The target is the tetratricopeptide TPR_2 repeat protein from Methanotrichaceae.

Target sequence: MDKNSRALLRLFSLRHICRRKRSSLDLPGLIREGDSRLKEGRLDPALKLYQKAGQIDPSNSAEKRSAMVYGMMGRYMEAIASINRAIDIDPSDHQAWMHRGFLFWRLERWYDACASFERAAALCPEDGYARHCISVTAKEMKRSKERSRRRSVRGEG

Starting nanobody, numbered sequentially along its chain: EVQLVESGGGLVQPGGSLTLSCAASGFPFSSYGFAWYRQAPGKKRELVAGIGPLGFTRYADSVKGRFTISRDNAKNSVYLQMNSLRAEDTAVYYCAAGGGMFFYDVLLDYWGQGTLVTVSS

Predicted starting complex, target first:
């Protein structure tokens, strides 16, 4: 795995700031093969390999990768289902909670996004990223309510 | 296919300014984080600045106060405004997208081909 790839991961995943249980499990060959397909830009083959790996041995790593690929495809509800399974396996994974928050945010499910970011913030209080996302989400909730009120006043559905 | 194309590099005097641009395609841009990295000759590639999908920014200590990262989701583009440039800022600058930025232990990063910035007295 490329060190530069991990540096970018650390920047947005908060990993380098927060102590988090490392994935110390050996990755099955299917997950490594899926990663290879993903590096080639082949989303469907990568997803199939991750799903097969998860069927053989359910893991936080396989589910997070499935969620990532679903999100890259714009299939947000399937991504949420996958990330929920990853969270069920390791509820202390603050990165997975951040990911869920962003998926809900893309669906404009503001309450669910905020709840997810709050769980991430509780798991990693030293970093401001989750709190920033809570703040942005709260602003979108306010804007969304304002748009609905204006449409209702104008007689719009 | 994911593509990242950098532009805006060039020759500039110390104290000068440049704006780098990174045009991204092939994925849902607004869902992803981006970063600028740089590599000077004979040195390791290092993080310069990053921006999350909801606008959270981080900077290397060496560029804080001088560089600003931004994104325009409507144009699928990321920018690096570089002010007060110094000789040590001379490097090839790379745009990177965190396709797996929320993932953690593995993750593919997509990289551009780089754009050269030369700061020369």

Nothing here comes from a binding experiment, and every structure and outcome is a prediction.

## Step 1: G52L

What happens when G52L puts a leucine side chain into the binder's CDR2?

Result: Predicted binding is much stronger, and this design becomes the parent, on which further replacements are made. The starting nanobody cannot be placed reliably on the target, whereas L52 now rests against target F12 and Y129. Glycine has no side chain to offer these aromatic rings, so leucine probably supplies a missing hydrophobic anchor.

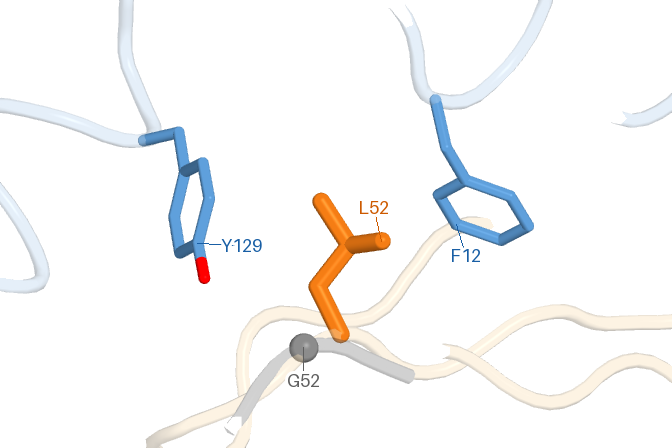
G52L beside target F12 and Y129, with the old residue in gray, the new one in orange and the target's residues in blue. Throughout, dashed lines are the polar contacts of just the one model drawn; only those that persist from model to model count as bonds in the text.

## Step 2: P53M, M101W, F102W

How does the parent respond to P53M in CDR2 together with M101W and F102W in CDR3?

Result: Predicted affinity decreases, so the parent stays. M53 keeps proline's contact with target F102 and its backbone hydrogen bond to Y129. W101, however, trades target L14, M98 and Y129 for M68 and H99, while W102 leaves target M98, H99 and F102 and only grazes Q95. The binder shifts, losing other CDR3 contacts with target D35, L38 and M72. The tryptophans may be too bulky together, though no replacement is isolated.

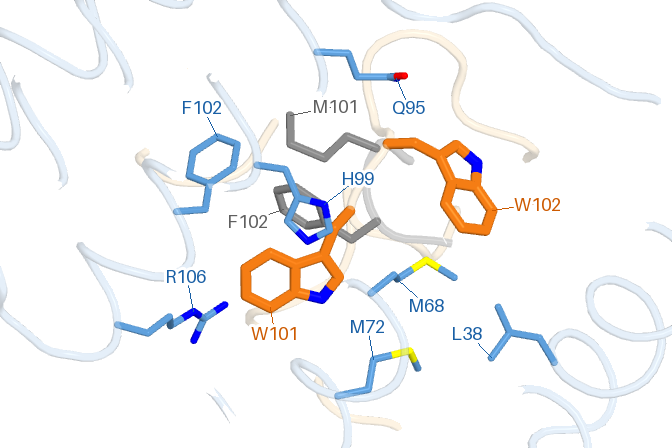
M101W and F102W near target M68, Q95, H99 and F102, with the parent overlaid on the variant's pose.

## Step 3: V106P

What does V106P, a proline in CDR3, do?

Result: The variant is a far poorer predicted binder and is dropped. V106 lies against target D35 and L38, but P106 meets target L11 in a shifted pose, and binder M101 loses target M98 and Y129. Proline restricts the backbone, which may force the loop into a less suitable shape.

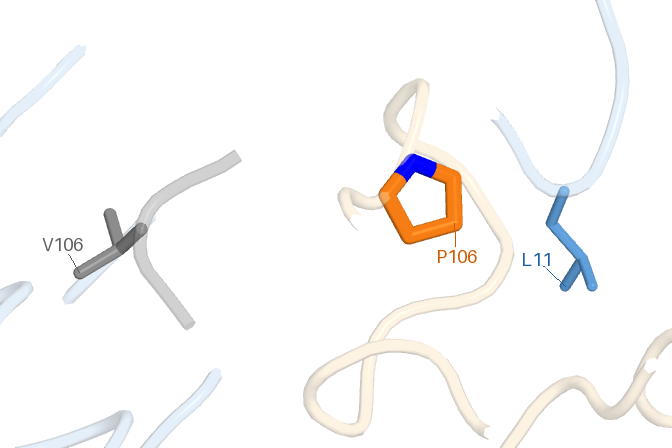
V106P beside target L11, with the parent overlaid on the variant's pose.

## Step 4: F56Y, M101F, F103R

What follows from combining F56Y in CDR2 with M101F and F103R in CDR3?

Result: Predicted binding is about the same, and the parent is kept. Y56 retains target G128, Y129 and H132 and adds F12, but loses the backbone hydrogen bond to H132. F101 holds target M98 and Y129 without L14. R103 gives up phenylalanine's contacts with target M68 and M72, merely brushing L9 and Q95. As the pose shifts, binder R58 reaches target L11, so gains and losses may cancel.

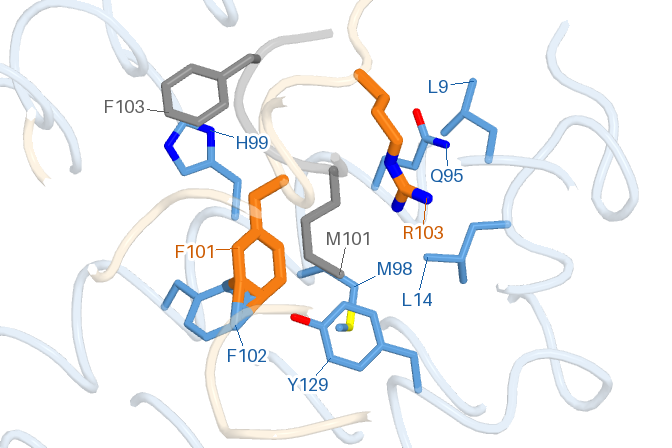
M101F and F103R among target L9, L14, Q95, M98 and Y129.

## Step 5: L54Y

How does an aromatic ring fare when L54Y introduces it into CDR2?

Result: Predicted affinity decreases sharply, and leucine stays. L54 nestles among target F102, W105, F117 and C133, with a backbone hydrogen bond to H132. With tyrosine, no dependable pose emerges. This hydrophobic pocket probably cannot accommodate a larger, rigid ring with a polar tip.

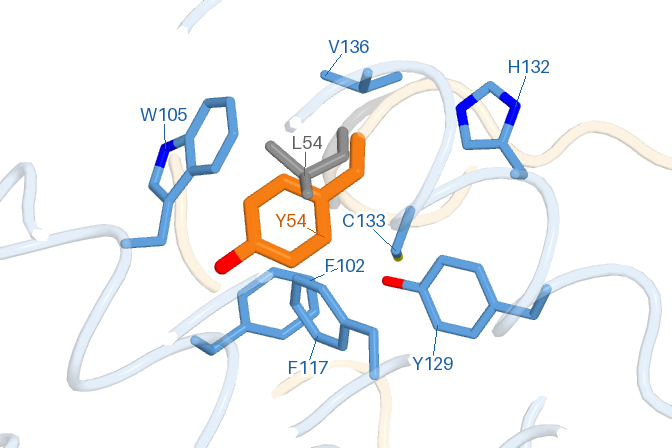
L54Y laid onto the parent's pose, among target F102, W105, F117, H132 and C133.

## Step 6: G98F, F102L, D109E

What is the joint effect of G98F, F102L and D109E, all in CDR3?

Result: This is a better predicted binder, and all three replacements pass into the new parent. F98 presses against target L8, which glycine hardly reaches. L102 keeps target H99 and F102 but releases M98. Where D109 simply touches target S5, E109 hydrogen bonds to it, although it sits near the like charge of target D2.

The pose also shifts, bringing the binder's framework residues Y37 and L47 against target N4 and A7, respectively, with Y37 hydrogen bonding to the N4 backbone. Binder M101 loses target M98 and Y129, and binder F103 loses target M72. Closer engagement of the target's N-terminal helix plausibly outweighs these losses, but no single replacement can take the credit.

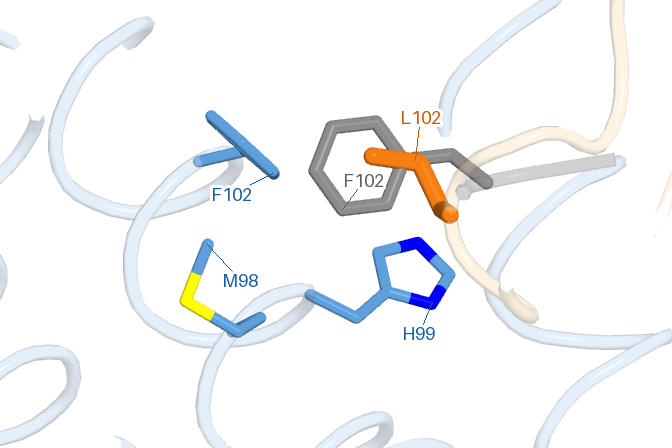
F102L beside target M98, H99 and F102.

## Step 7: L54M

What changes when L54M offers the CDR2 pocket position a flexible methionine?

Result: Predicted binding is weaker, so the replacement is discarded. M54 keeps all of leucine's contacts and adds target V136, while binder M101 gains target H99. The contacts do not explain the decline. Perhaps branched leucine fits more snugly or loses less freedom on burial.

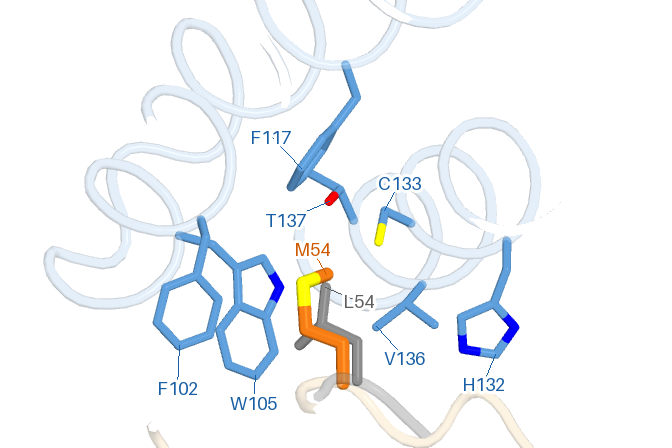
L54M among target F102, W105, F117, C133 and V136.

## Step 8: L52G, F98D, M101F

How does L52G in CDR2 play out alongside F98D and M101F in CDR3?

Result: Predicted binding is far weaker, and the parent stands. In the parent, L52 contacts target F12 and Y129, and both F98 and M101 contact target L8. The variant has no reliable placement. Undoing step 1 is a likely cause, although a charged aspartate near the nonpolar L8 could contribute.

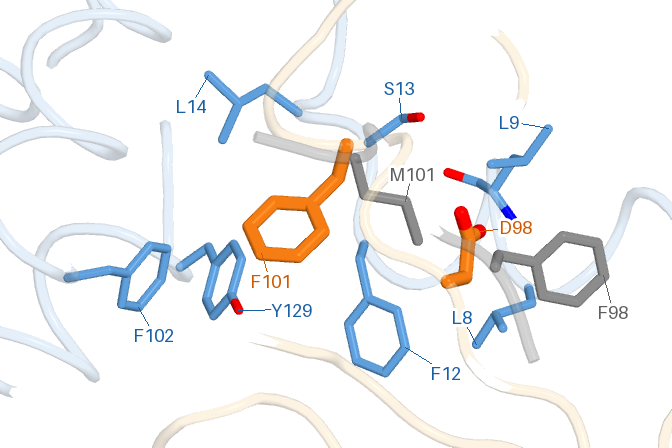
M101F and F98D with target L8, L9, F12, F102 and Y129.

## Step 9: L52M, F56H, V106Y

What comes of L52M and F56H in CDR2 with V106Y in CDR3?

Result: There is a large decrease in predicted affinity, and none of the three is kept. The parent's L52 and F56 share target F12 and Y129, F56 also covers G128 and H132, and V106 touches target S5. The variant's pose is too uncertain to assign contacts. Disturbing the hydrophobic CDR2 pair may be responsible, but Y106 cannot be excluded.

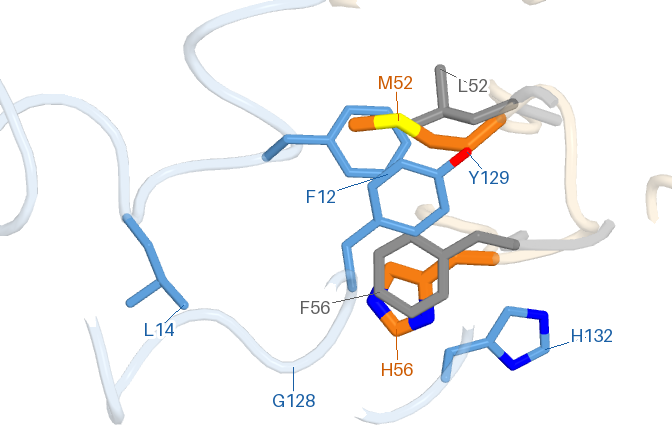
F56H and L52M with target F12, G128, Y129 and H132.

## Step 10: S30Q

What does S30Q do by lengthening a polar side chain in CDR1?

Result: Predicted affinity is essentially unchanged, and serine remains. Both residues hydrogen bond to target R106, and glutamine also lies against it. The added contact seems to be worth little, perhaps because a longer side chain costs more to hold still.

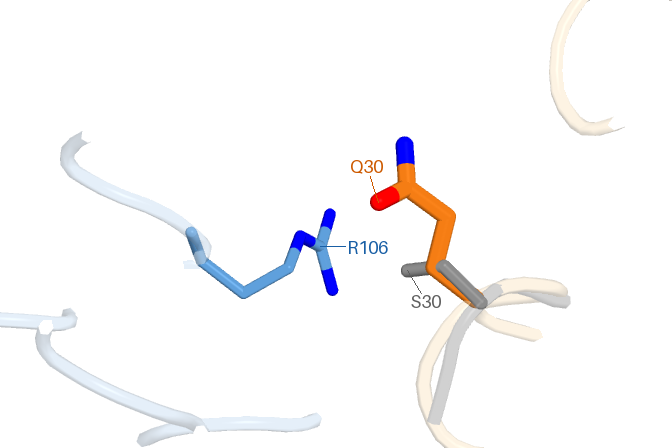
S30Q beside target R106.

## Step 11: E109Y

How does the design respond when E109Y exchanges a CDR3 acid for tyrosine?

Result: It is a poorer predicted binder, so E109 stays. Glutamate hydrogen bonds to target S5 near the negative D2. Tyrosine removes that pairing of like charges, hydrogen bonds to the backbone of target N4 and S5, and leans on N4 and L8. Binder M101 and L102 gain contacts too. These apparently favorable changes leave the outcome unexplained.

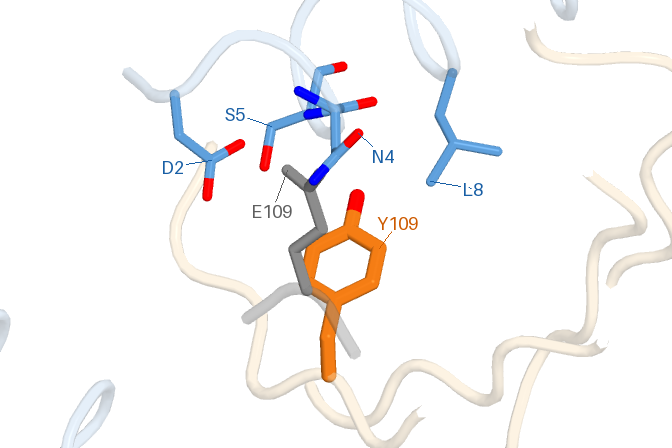
E109Y with target D2, N4, S5 and L8.

## Step 12: S30D, G55R, Y104D

What if each loop receives a charge, through S30D in CDR1, G55R in CDR2 and Y104D in CDR3?

Result: Predicted binding holds roughly level, and the parent is retained. D30 loses the hydrogen bond to target R106, and R55, like glycine, only skims target H132. Y104 contacts target L14, H94 and Q95 and hydrogen bonds to D127. D104 instead forms a salt bridge with target K64 and stays against Q95, adding a backbone hydrogen bond. These new polar interactions may offset the losses.

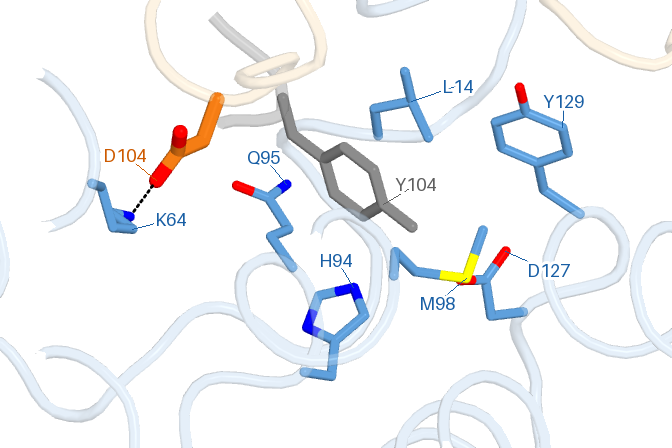
Y104D among target L14, K64, H94, Q95 and D127.

## Step 13: F56Y

What does the CDR2 replacement F56Y do on its own?

Result: Predicted affinity stays about where it was, so F56 remains. Both rings cover target F12, G128, Y129 and H132. A hydrogen bond to the backbone of Y129 replaces the one to H132, and binder L107 gains target L38 and R65. The shared aromatic ring probably matters more than the hydroxyl.

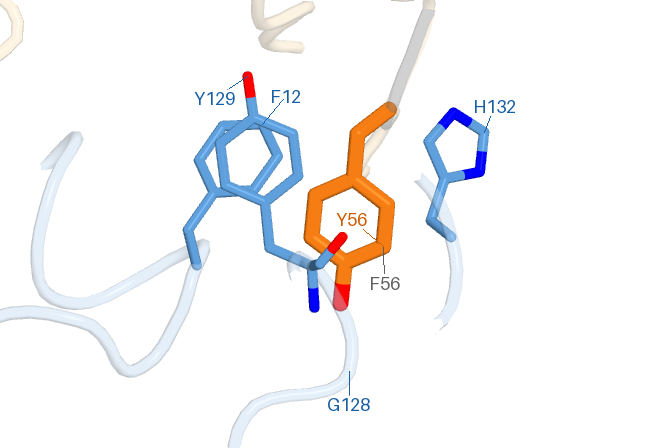
F56Y with target F12, G128, Y129 and H132.

## Step 14: G50L, L54H, F56M

Where do G50L, L54H and F56M, all in CDR2, take the design?

Result: Predicted binding is much weaker, and the variant is set aside. The binder adopts a different pose. G50 lightly touches target L8, L11 and F12 in the parent, but L50 finds no lasting partner. Neither does H54, which abandons leucine's pocket, and M56 moves from the patch around target Y129 to L38. Polar histidine likely suits the pocket poorly, though the other replacements may share the blame.

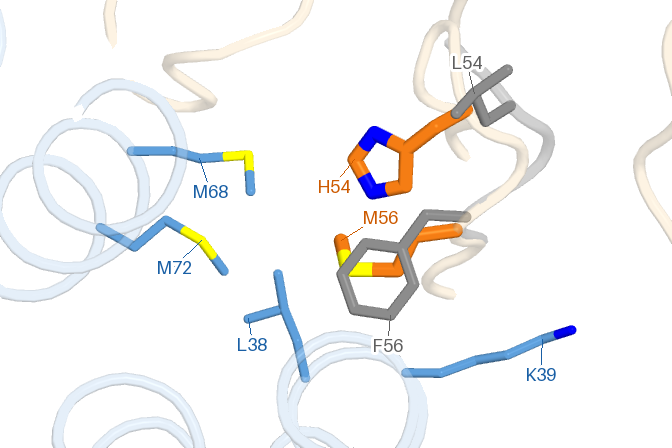
L54H and F56M near target L38, K39, M68 and M72, with the parent overlaid on the variant's pose.

## Step 15: G100I, L102T, D105S

What happens with G100I, L102T and D105S together in CDR3?

Result: Predicted affinity decreases, leaving the parent in place. I100 reaches target F102, whereas glycine only brushes M68. However, T102 loses target H99 and F102, and S105 loses target M1. Binder L108 also lets go of target L38, and E109 loses its hydrogen bond to S5. The gains, including binder M101 on target H99, apparently fail to compensate.

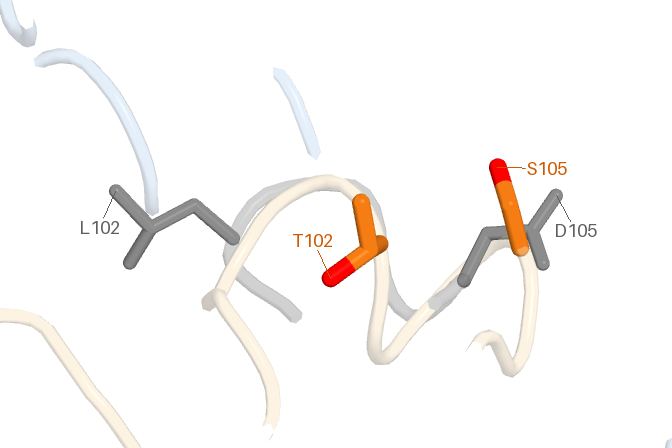
L102T and D105S, with the parent overlaid on the variant's pose and no target residue near enough to draw.

## Step 16: F56Y, F103R, D105E

How does F56Y in CDR2 fare when joined by F103R and D105E in CDR3?

Result: The combination makes a poorer predicted binder and is not carried forward. Y56 makes the same contacts as in step 13. R103 grazes target K64 and Q95, losing only phenylalanine's faint touch on H99, and E105 contacts target M1 as aspartate does. Since F56Y alone is neutral, the CDR3 replacements are probably involved, but the contacts offer no clear reason.

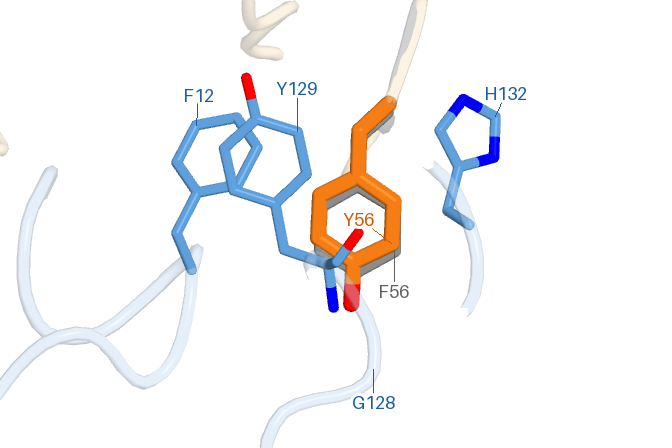
F56Y beside target F12, G128, Y129 and H132.

## Step 17: M101F

What is the effect of M101F alone in CDR3?

Result: Predicted binding is much the same, and methionine stays. M101 touches target L8, whereas F101 turns to target H99 and F102. One contact patch seems to substitute for the other.

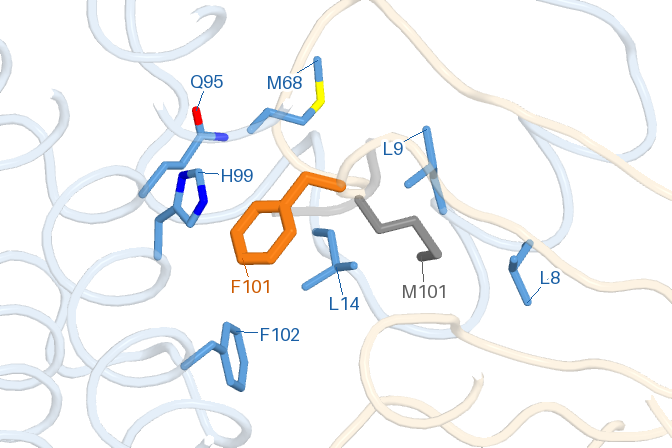
M101F with target L8, H99 and F102.

## What the predictions favor

The best predicted binder is the design from step 6, which carries G52L, G98F, F102L and D109E. Its interface is confidently modelled, and its predicted binding is far stronger than that of the starting nanobody.

Final sequence: EVQLVESGGGLVQPGGSLTLSCAASGFPFSSYGFAWYRQAPGKKRELVAGILPLGFTRYADSVKGRFTISRDNAKNSVYLQMNSLRAEDTAVYYCAAFGGMLFYDVLLEYWGQGTLVTVSS

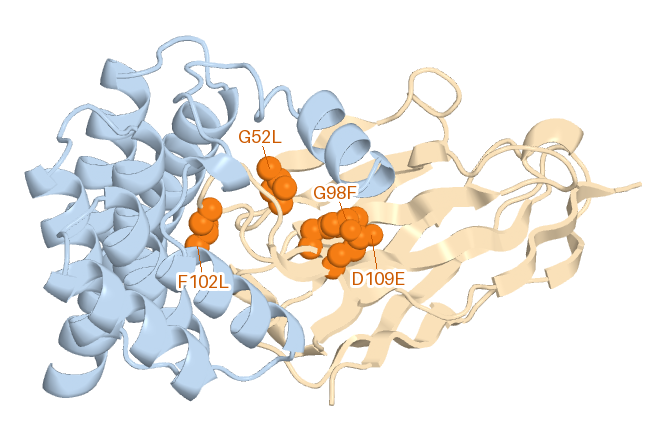
The final complex, with the target in pale blue, the binder in pale orange and the side chains that differ from the start as orange spheres.

The predictions favor a hydrophobic CDR2 of the appropriate shape. Binder L52 against target F12 and Y129 is the one gain traced to a single replacement. Position 54 prefers leucine in the pocket of target F102, W105, F117 and C133, even over methionine. Position 56 accepts phenylalanine or tyrosine across target F12, G128, Y129 and H132.

In CDR3, they favor F98, L102 and E109 as a set: an aromatic ring on target L8, an aliphatic side chain on target H99 and F102, and a hydrogen bond to target S5. The binder's framework residues Y37 and L47 add contacts along the target's N-terminal helix. Binder positions 30 and 101 allow some freedom, tolerating glutamine and phenylalanine, respectively.

The predictions disfavor glycine at binder position 52, tyrosine at 54 or 109, and proline at 106. They also disfavor the combinations tried with histidine in CDR2, tryptophans at both 101 and 102, or threonine at 102. Extra contacts alone are an unreliable guide, since L54M and E109Y both add them while predicted affinity decreases.